Mutating a Nanobody Against a Heavy-Metal-Associated Domain

The target was a heavy-metal-associated domain-containing protein from Succinimonas: MRCRFRIVGIDCPLCSLALARSLSGLKELSAVKMPFLGNTVDIETGLSPEELGKLLSGVSKRLHGQVEFIPLDPGEVRPV

The starting binder was a nanobody, numbered here sequentially along its chain: QVQLVESGGGSVQAGGSLRLSCVASGDTDSIYIMGWFRQAPGKEREGVAALFTSDGSTYYADSVKGRFTVSLDNAKNTVYLQMNSLKPEDTALYYCAALLKEDIFSLGRRGQLYWGQGTQVTVSA

Modelled complex:
């Protein structure tokens, strides 16, 4: 499936590229696309919406909650 | 600690070309991303181009795609911005920036950028 998220908690201009590169390294995600220095991310994955929500919540916890992923299509992905 | 020094700015007529250089010194092995930014008077600073040092991957703002090329010379610790088909809208102070190697999953706060002083590019009609 394909889901879109707004990323909150990044205000360093190059850090969004670093995050996108790190997300692309996750095996569960088949594609990660981000506009150049933007604050949104498009994710393609074989995970269910629930599984994707748990994965992204885990990423947020590793960053001590400083980065959050807000679904742009509400109801498709739920944070756990 | 890294230091970044830009050069190569100047005045040129529309349609012309310039090549900017950014020389990095200090802890250059720690650099993860090099980027070019610009700021015109009365406007916010905007991203122009970026390059990952690990594999040379490049990224460009839509407004400069096809006209600007970012490249890296590792032997000289220098990133370049080749600017072709310049337009008056490209007039700005151009800054080099570096993001040092950090695993984004281990960041406890926002990342930190190192900035150069900037080099002026002026494109006249």
């Amino acid at each position: 499936m394909r889901c879109r998220f707004r990323i909150v908690g990044i205000d360093c201009p190059l850090c969004s590229l670093a995050l996108a590169r790190s997300l692309s390294g996750l095996k569960e995600l088949s594609a990660v696309k981000m506009p150049f220095l933007g604050n949104t991310v498009d994710i393609e994955t074989g995970l269910s919406p629930e599984e994707l929500g748990k994965l992204l919540s885990g990423v947020s916890k590793r960053l001590h909650g400083q980065v959050e992923f807000i679904p742009l299509d509400p109801g498709e992905v739920r944070p756990v | 600690q890294v230091q970044l020094v830009e050069s190569g700015g100047g005045s040129v007529q529309a349609g012309g070309s310039l090549r900017l250089s950014c020389v990095a010194s200090g802890d250059t092995d720690s650099i993860y991303i090099m980027g070019w930014f610009r700021q015109a008077p009365g406007k916010e600073r905007e991203g122009v181009a970026a390059l990952f040092t690990s594999d040379g991957s490049t990224y460009y703002a839509d407004s400069v795609k096809g006209r600007f090329t970012v490249s890296l010379d590792n032997a000289k610790n220098t990133v370049y911005l080749q600017m072709n088909s310049l337009k008056p809208e490209d007039t700005a102070l151009y800054y080099c920036a570096a993001l040092l190697k950090e695993d984004i999953f281990s960041l406890g706060r926002r990342g930190q950028l190192y900035w150069g002083q900037g080099t002026q590019v002026t494109v006249s009609a």

Every structure, and every judgment that a mutation raised, lowered or preserved binding, came from computation rather than measurement.

Round 1 tried I33→R/A50→F/L99→I. The binder's I33, in CDR1, lay against target L14, L17 and A18. Its A50, in CDR2, met target F36, and its L99, in CDR3, met target L14 and C15. The set was predicted to weaken binding greatly and was discarded. No reliable complex emerged. A charge among leucines or a ring in an alanine's space could have been responsible, but the effects could not be separated.

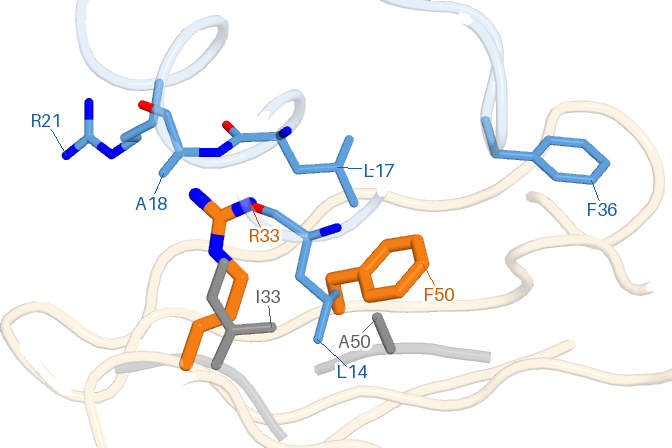
I33→R and A50→F beside target L14, L17, A18, R21 and F36, with old side chains gray, new ones orange and target residues blue. Dashes in these pictures mark polar contacts in a single prediction; the text counts only contacts that most of the models share.

Round 2 applied G35→M/S54→Q/I104→S to the starting design. G35 in CDR1 grazed target L14, S54 in CDR2 grazed target R21, and I104 in CDR3 rested on target L19. The modelled hold on the target became far looser, and the set was dropped. The variant could not be placed with confidence. Methionine may have crowded a tight spot, or serine may have given up useful nonpolar contact.

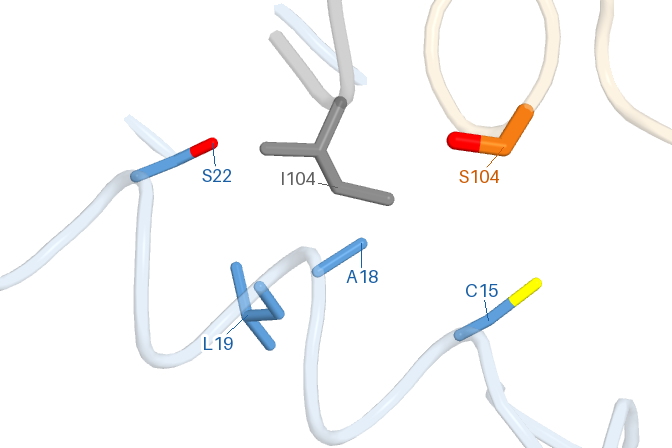
I104→S near target C15, A18, L19 and S22, with the two designs superimposed.

Round 3 combined I33→F/R109→L/L113→F. I33 sat on the target's L14, L17 and A18. In CDR3, R109 had no lasting partner, while L113 covered target C12, P13 and L14. Per the model, the combination probably lowered affinity sharply, so the starting design remained the running best. Again there was no dependable pose. Both phenylalanines kept the nonpolar character of their positions, which suggested that size and shape might matter too.

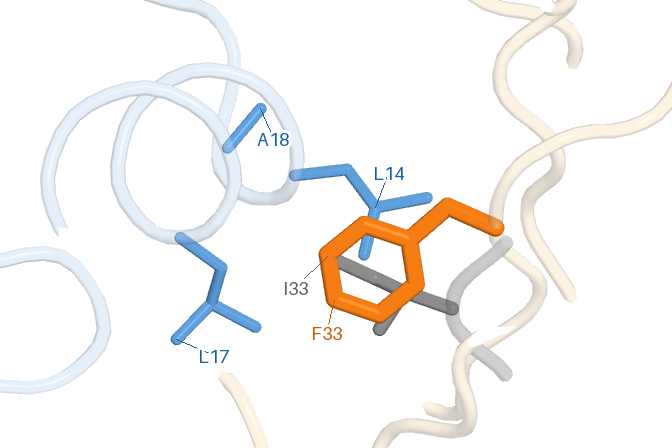
I33→F beside target L14, L17 and A18.

Round 4 made the single mutation I104→V, at the CDR3 residue that rested on target L19. Predicted binding improved, and this variant became the running best. The valine lay against target A18 instead, and the binder's F105, which had begun on target S22 and V59, now met L19 and L63. Removing one carbon while keeping a branched, nonpolar side chain may have let the loop settle more comfortably against the target helix.

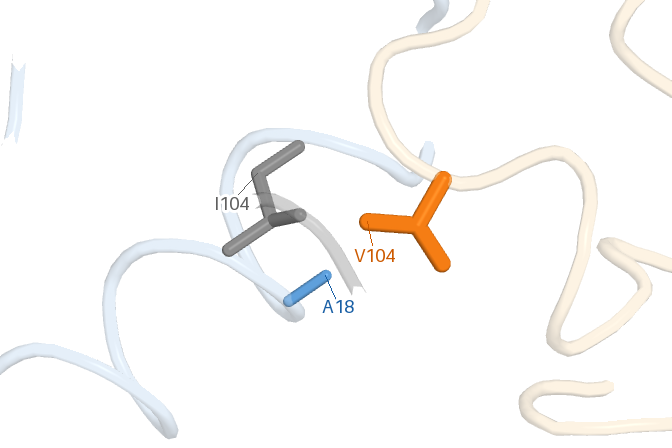
I104→V beside target A18, with the two designs superimposed.

Round 5 added S57→A/F105→G/L107→G to the valine variant. S57 in CDR2 hydrogen-bonded to target R21, F105 lay on target L19 and L63, and L107 in CDR3 had no regular contact. The result was predicted to be about an equally good binder and was not adopted. Only glancing contacts were left: A57 with target R21, G105 with R62 and L63, and G107 with H64. Either the hydrogen bond and the ring contributed little, or a gain at position 107 masked their loss.

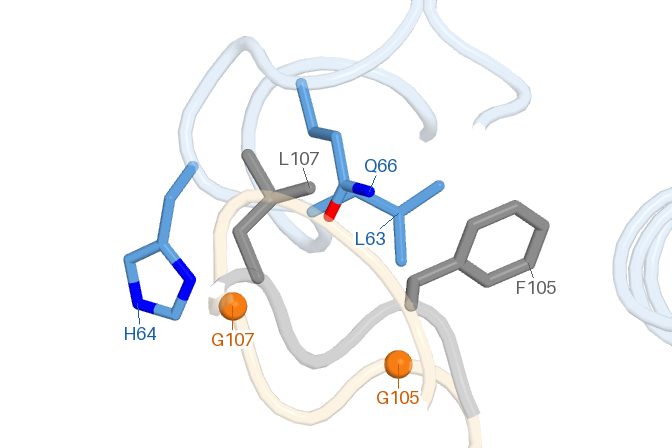
F105→G and L107→G near target L63, H64 and Q66, with the two designs superimposed.

Round 6 tested Q112→P, at a CDR3 position with no persistent contact. With this mutation, the nanobody was predicted to rank below the running best as a binder, and it was set aside. Proline found no partner either, but its neighbors shifted. The binder's F105 traded target L19 and L63 for R62, its V104 reached target S22, and its W115 reached target P13. Proline restricts the backbone and may, in this version of the loop, have pulled the ring off its leucine patch.

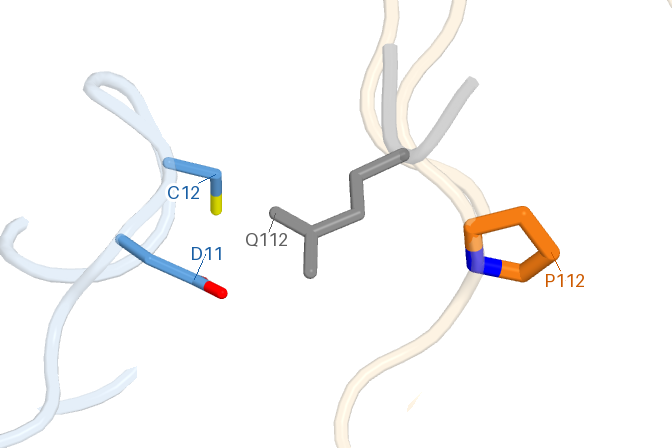
Q112→P near target D11 and C12.

Round 7 introduced D55→P/S57→V/S106→G. In CDR2, D55 formed a salt bridge with target R21 and S57 hydrogen-bonded to the same arginine. S106 in CDR3 brushed target Q66. The set weakened predicted binding and was not kept. P55 only skimmed R21 and V57 lost touch with the target, although G106 gained a backbone hydrogen bond to Q66. Stripping both polar partners from the arginine plausibly cost more than the new bond returned.

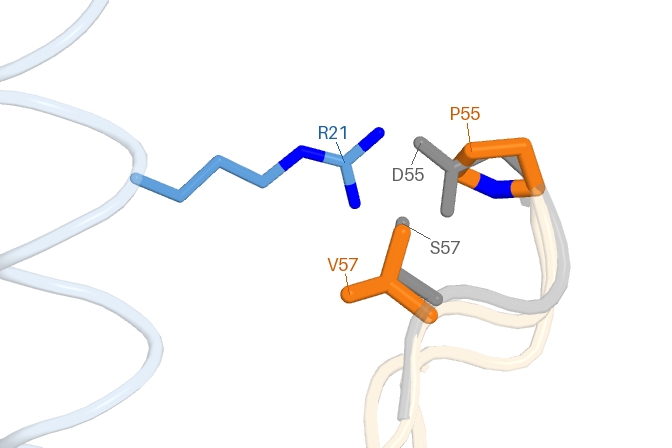
D55→P and S57→V beside target R21.

Round 8 tried F52→Y/F105→M/L107→R. F52 in CDR2 lay against target L17 and R21, F105 covered target L19 and L63, and L107 was unengaged. The computed hold on the target was much looser, and the running best stood. Y52 kept the old contacts and added a hydrogen bond to the backbone of L17, and R107 reached target H64. However, M105 had no stable partner, the binder's A61 left target F36, and its L113 left target C12. Losses at such separate sites suggested that the whole binder sat less well.

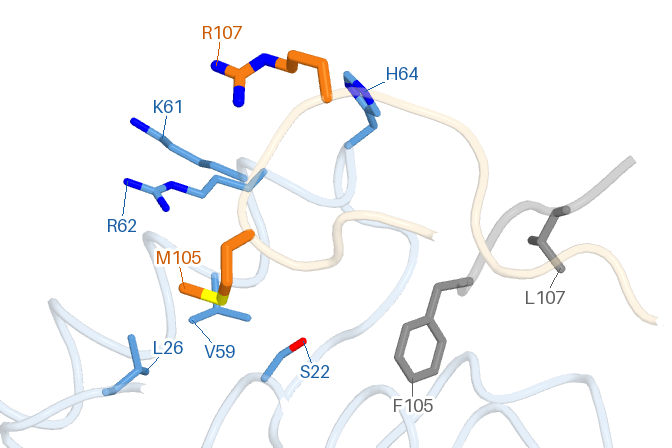
F105→M and L107→R near target S22, L26, V59, K61, R62 and H64, with the two designs superimposed.

Round 9 made G35→V alone, at the CDR1 glycine that lightly touched target L14. According to the model, this probably lowered affinity severely, and it was rejected. No trustworthy complex was obtained. Glycine has no side chain, so it likely left room for L14 or for the binder's own neighboring residues. Lack of space would also fit the methionine variant of round 2.

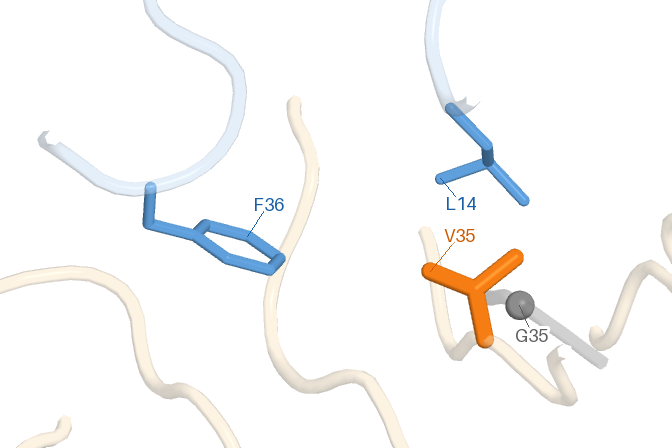
G35→V near target L14 and F36.

Round 10 combined I33→F/Y59→F/L99→F. I33 contacted target L14, L17 and A18, Y59 in CDR2 contacted target L17 and F36, and L99 contacted target L14 and C15. Predicted binding deteriorated greatly, and none of the mutations was retained. The model offered no convincing pose. Two new rings around L14 may have overfilled the site, though the loss of the tyrosine hydroxyl could not be ruled out.

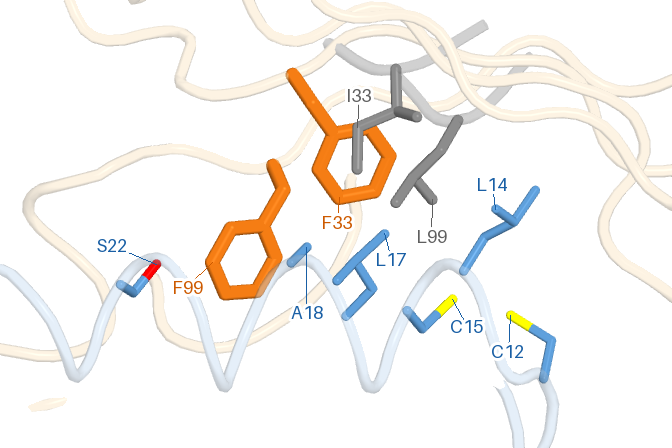
I33→F and L99→F among target C12, L14, C15, L17, A18 and S22.

Round 11 tested A50→T/A97→F/Q112→K. A50 lay against target F36, A97 at the base of CDR3 grazed target L14, and Q112 had no fixed partner. These mutations left the nanobody a far weaker binder in the prediction and were abandoned. Its position on the target was uncertain. Enlarging two alanines that faced bulky nonpolar residues could have prevented a close approach, although neither was tested alone.

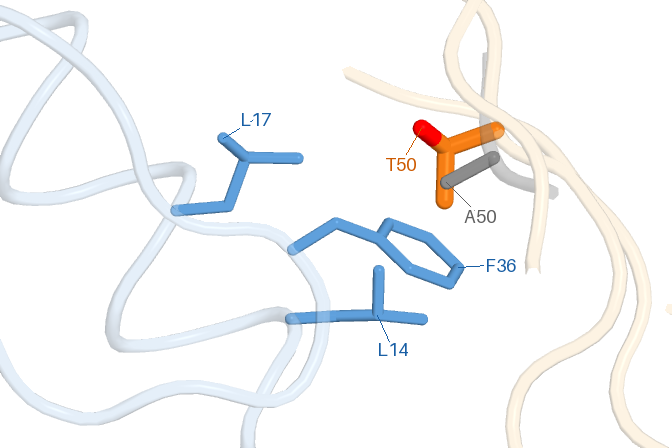
A50→T near target L14, L17 and F36.

Round 12 introduced D29→S/T58→A/L107→G, in CDR1, CDR2 and CDR3 respectively. None of the old residues touched the target consistently. The variant was predicted to rank above the running best as a binder and replaced it, carrying all three mutations forward with V104. S29 and A58 stayed out of contact, while G107 brushed target H64 and Q66. The binder's L99 gained target C12, and its F105 gained Q66. Glycine may have let CDR3 nestle closer, but the credit belonged to the set as a whole.

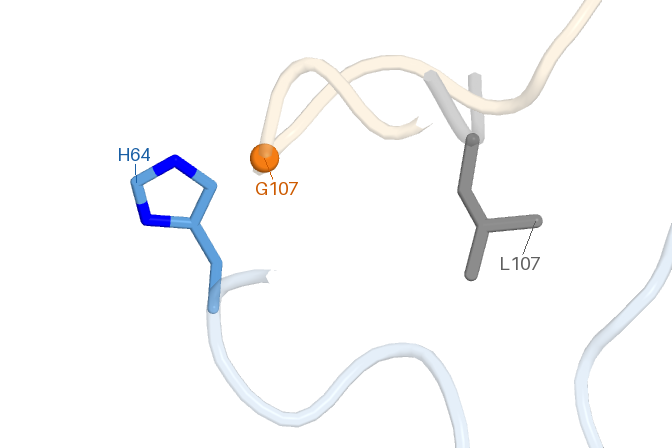
L107→G near target H64, with the two designs superimposed.

Round 13 applied G108→S to the new running best, at a CDR3 position without a regular partner. It left predicted binding essentially unchanged and was not taken up. Serine also stayed clear of the target, so this part of the loop apparently had room for a small side chain but nothing to offer it.

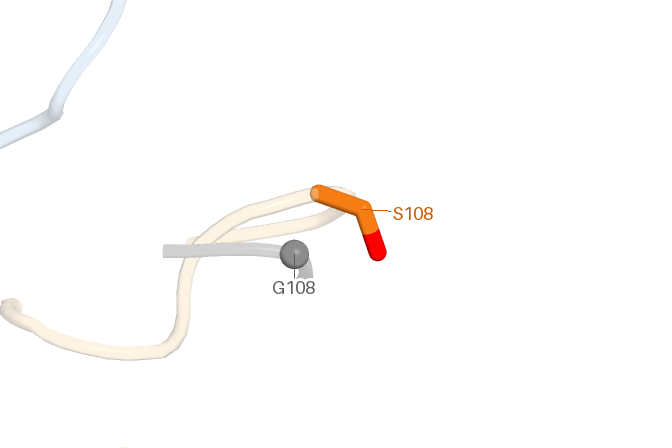
G108→S, with no target residue close enough to be drawn.

Round 14 isolated S57→A, at the serine that hydrogen-bonded to target R21. The modelled hold was neither appreciably tighter nor looser, and serine was retained. Alanine made only faint contact with the arginine. The hydrogen bond therefore seemed dispensable, perhaps because the binder's D55 remained available to pair with the charge.

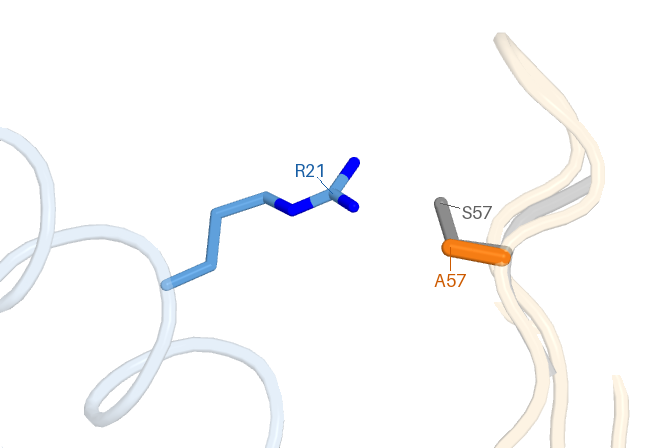
S57→A beside target R21.

Round 15 combined S29→F/G108→S/Q112→P, all at binder positions lacking sustained contact. Per the model, the set probably did little to alter affinity, and the running best was kept. F29 and S108 remained unengaged, while P112 lay against target C12. The same proline had been unfavorable in round 6, so its effect appeared to depend on the accompanying residues, possibly including the flexible G107.

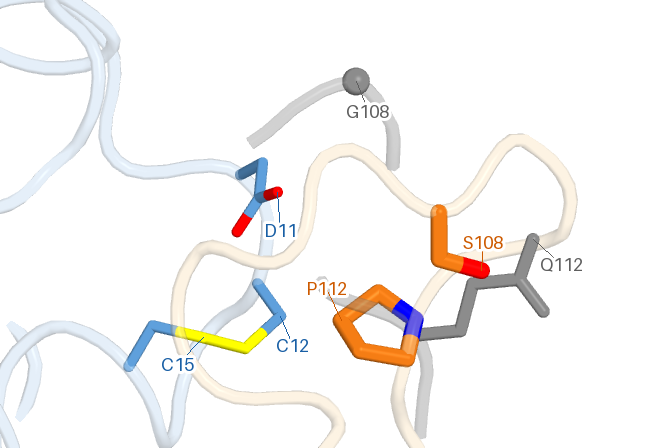
Q112→P and G108→S near target D11, C12 and C15.

Round 16 tried S57→D, again at the hydrogen-bond partner of target R21. Predicted binding held steady, and the mutation was not carried forward. D57 formed a salt bridge with R21, and the binder's V104 regained contact with target A18. With D55 already serving the arginine, a second negative charge may have added too little to repay its lost contact with water.

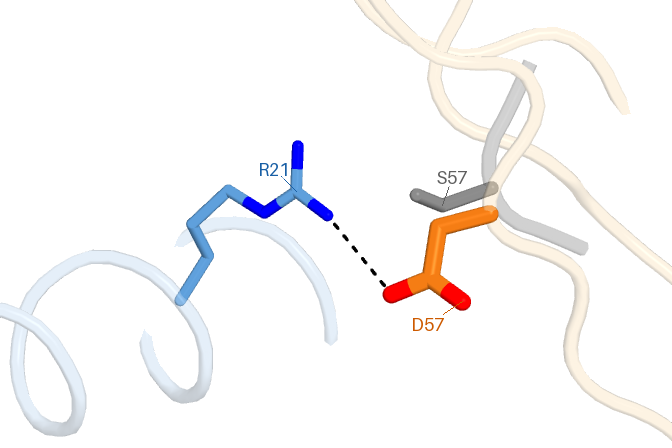
S57→D beside target R21.

The best design overall was that of round 12, which carried D29→S/T58→A/I104→V/L107→G and was predicted to bind better than the start, with a moderately confident interface: QVQLVESGGGSVQAGGSLRLSCVASGDTSSIYIMGWFRQAPGKEREGVAALFTSDGSAYYADSVKGRFTVSLDNAKNTVYLQMNSLKPEDTALYYCAALLKEDVFSGGRRGQLYWGQGTQVTVSA

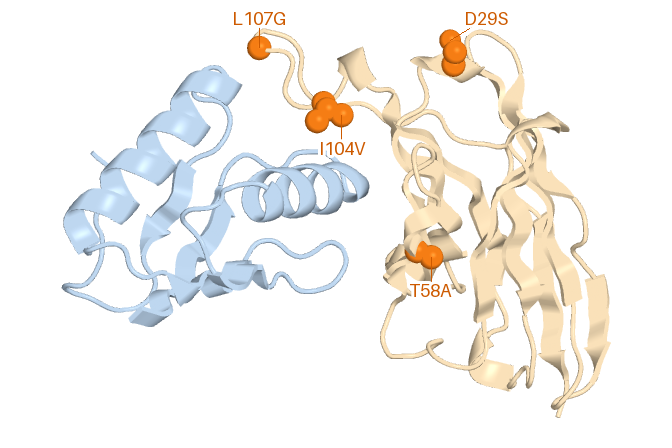
The whole final complex, with the target pale blue, the binder pale orange and side chains that differ from the start as orange spheres.

The predictions favored a close nonpolar fit around the target's P13, L14, C15, L17 and A18. The binder supplied aliphatic side chains at I33, L99 and L113, flanked by aromatic Y32, F52 and framework F37. Target F36 was held by small A50 and A61 together with Y59. Added bulk or charge at this center looked best avoided. The evidence was clearest for keeping glycine at binder position 35, since positions 33, 50, 97, 99 and 113 were changed only in combinations.

At the edges, the models favored a polar partner for target R21, supplied by the binder's D55, while position 57 accepted serine, alanine or aspartate. In the final model, the binder's R110 formed a salt bridge with target D11 and its G111 added a backbone hydrogen bond, though neither was tested by mutation. The binder's F105 covered target C15, L19, L63, Q66 and V67, but the ring was not shown to be essential. Around it, the predictions favored modest side chains, with valine at 104 and, as part of a set, glycine at 107. Proline at 112 was a risk that depended on context, and an extra hydrogen bond or salt bridge was no guarantee of better predicted binding.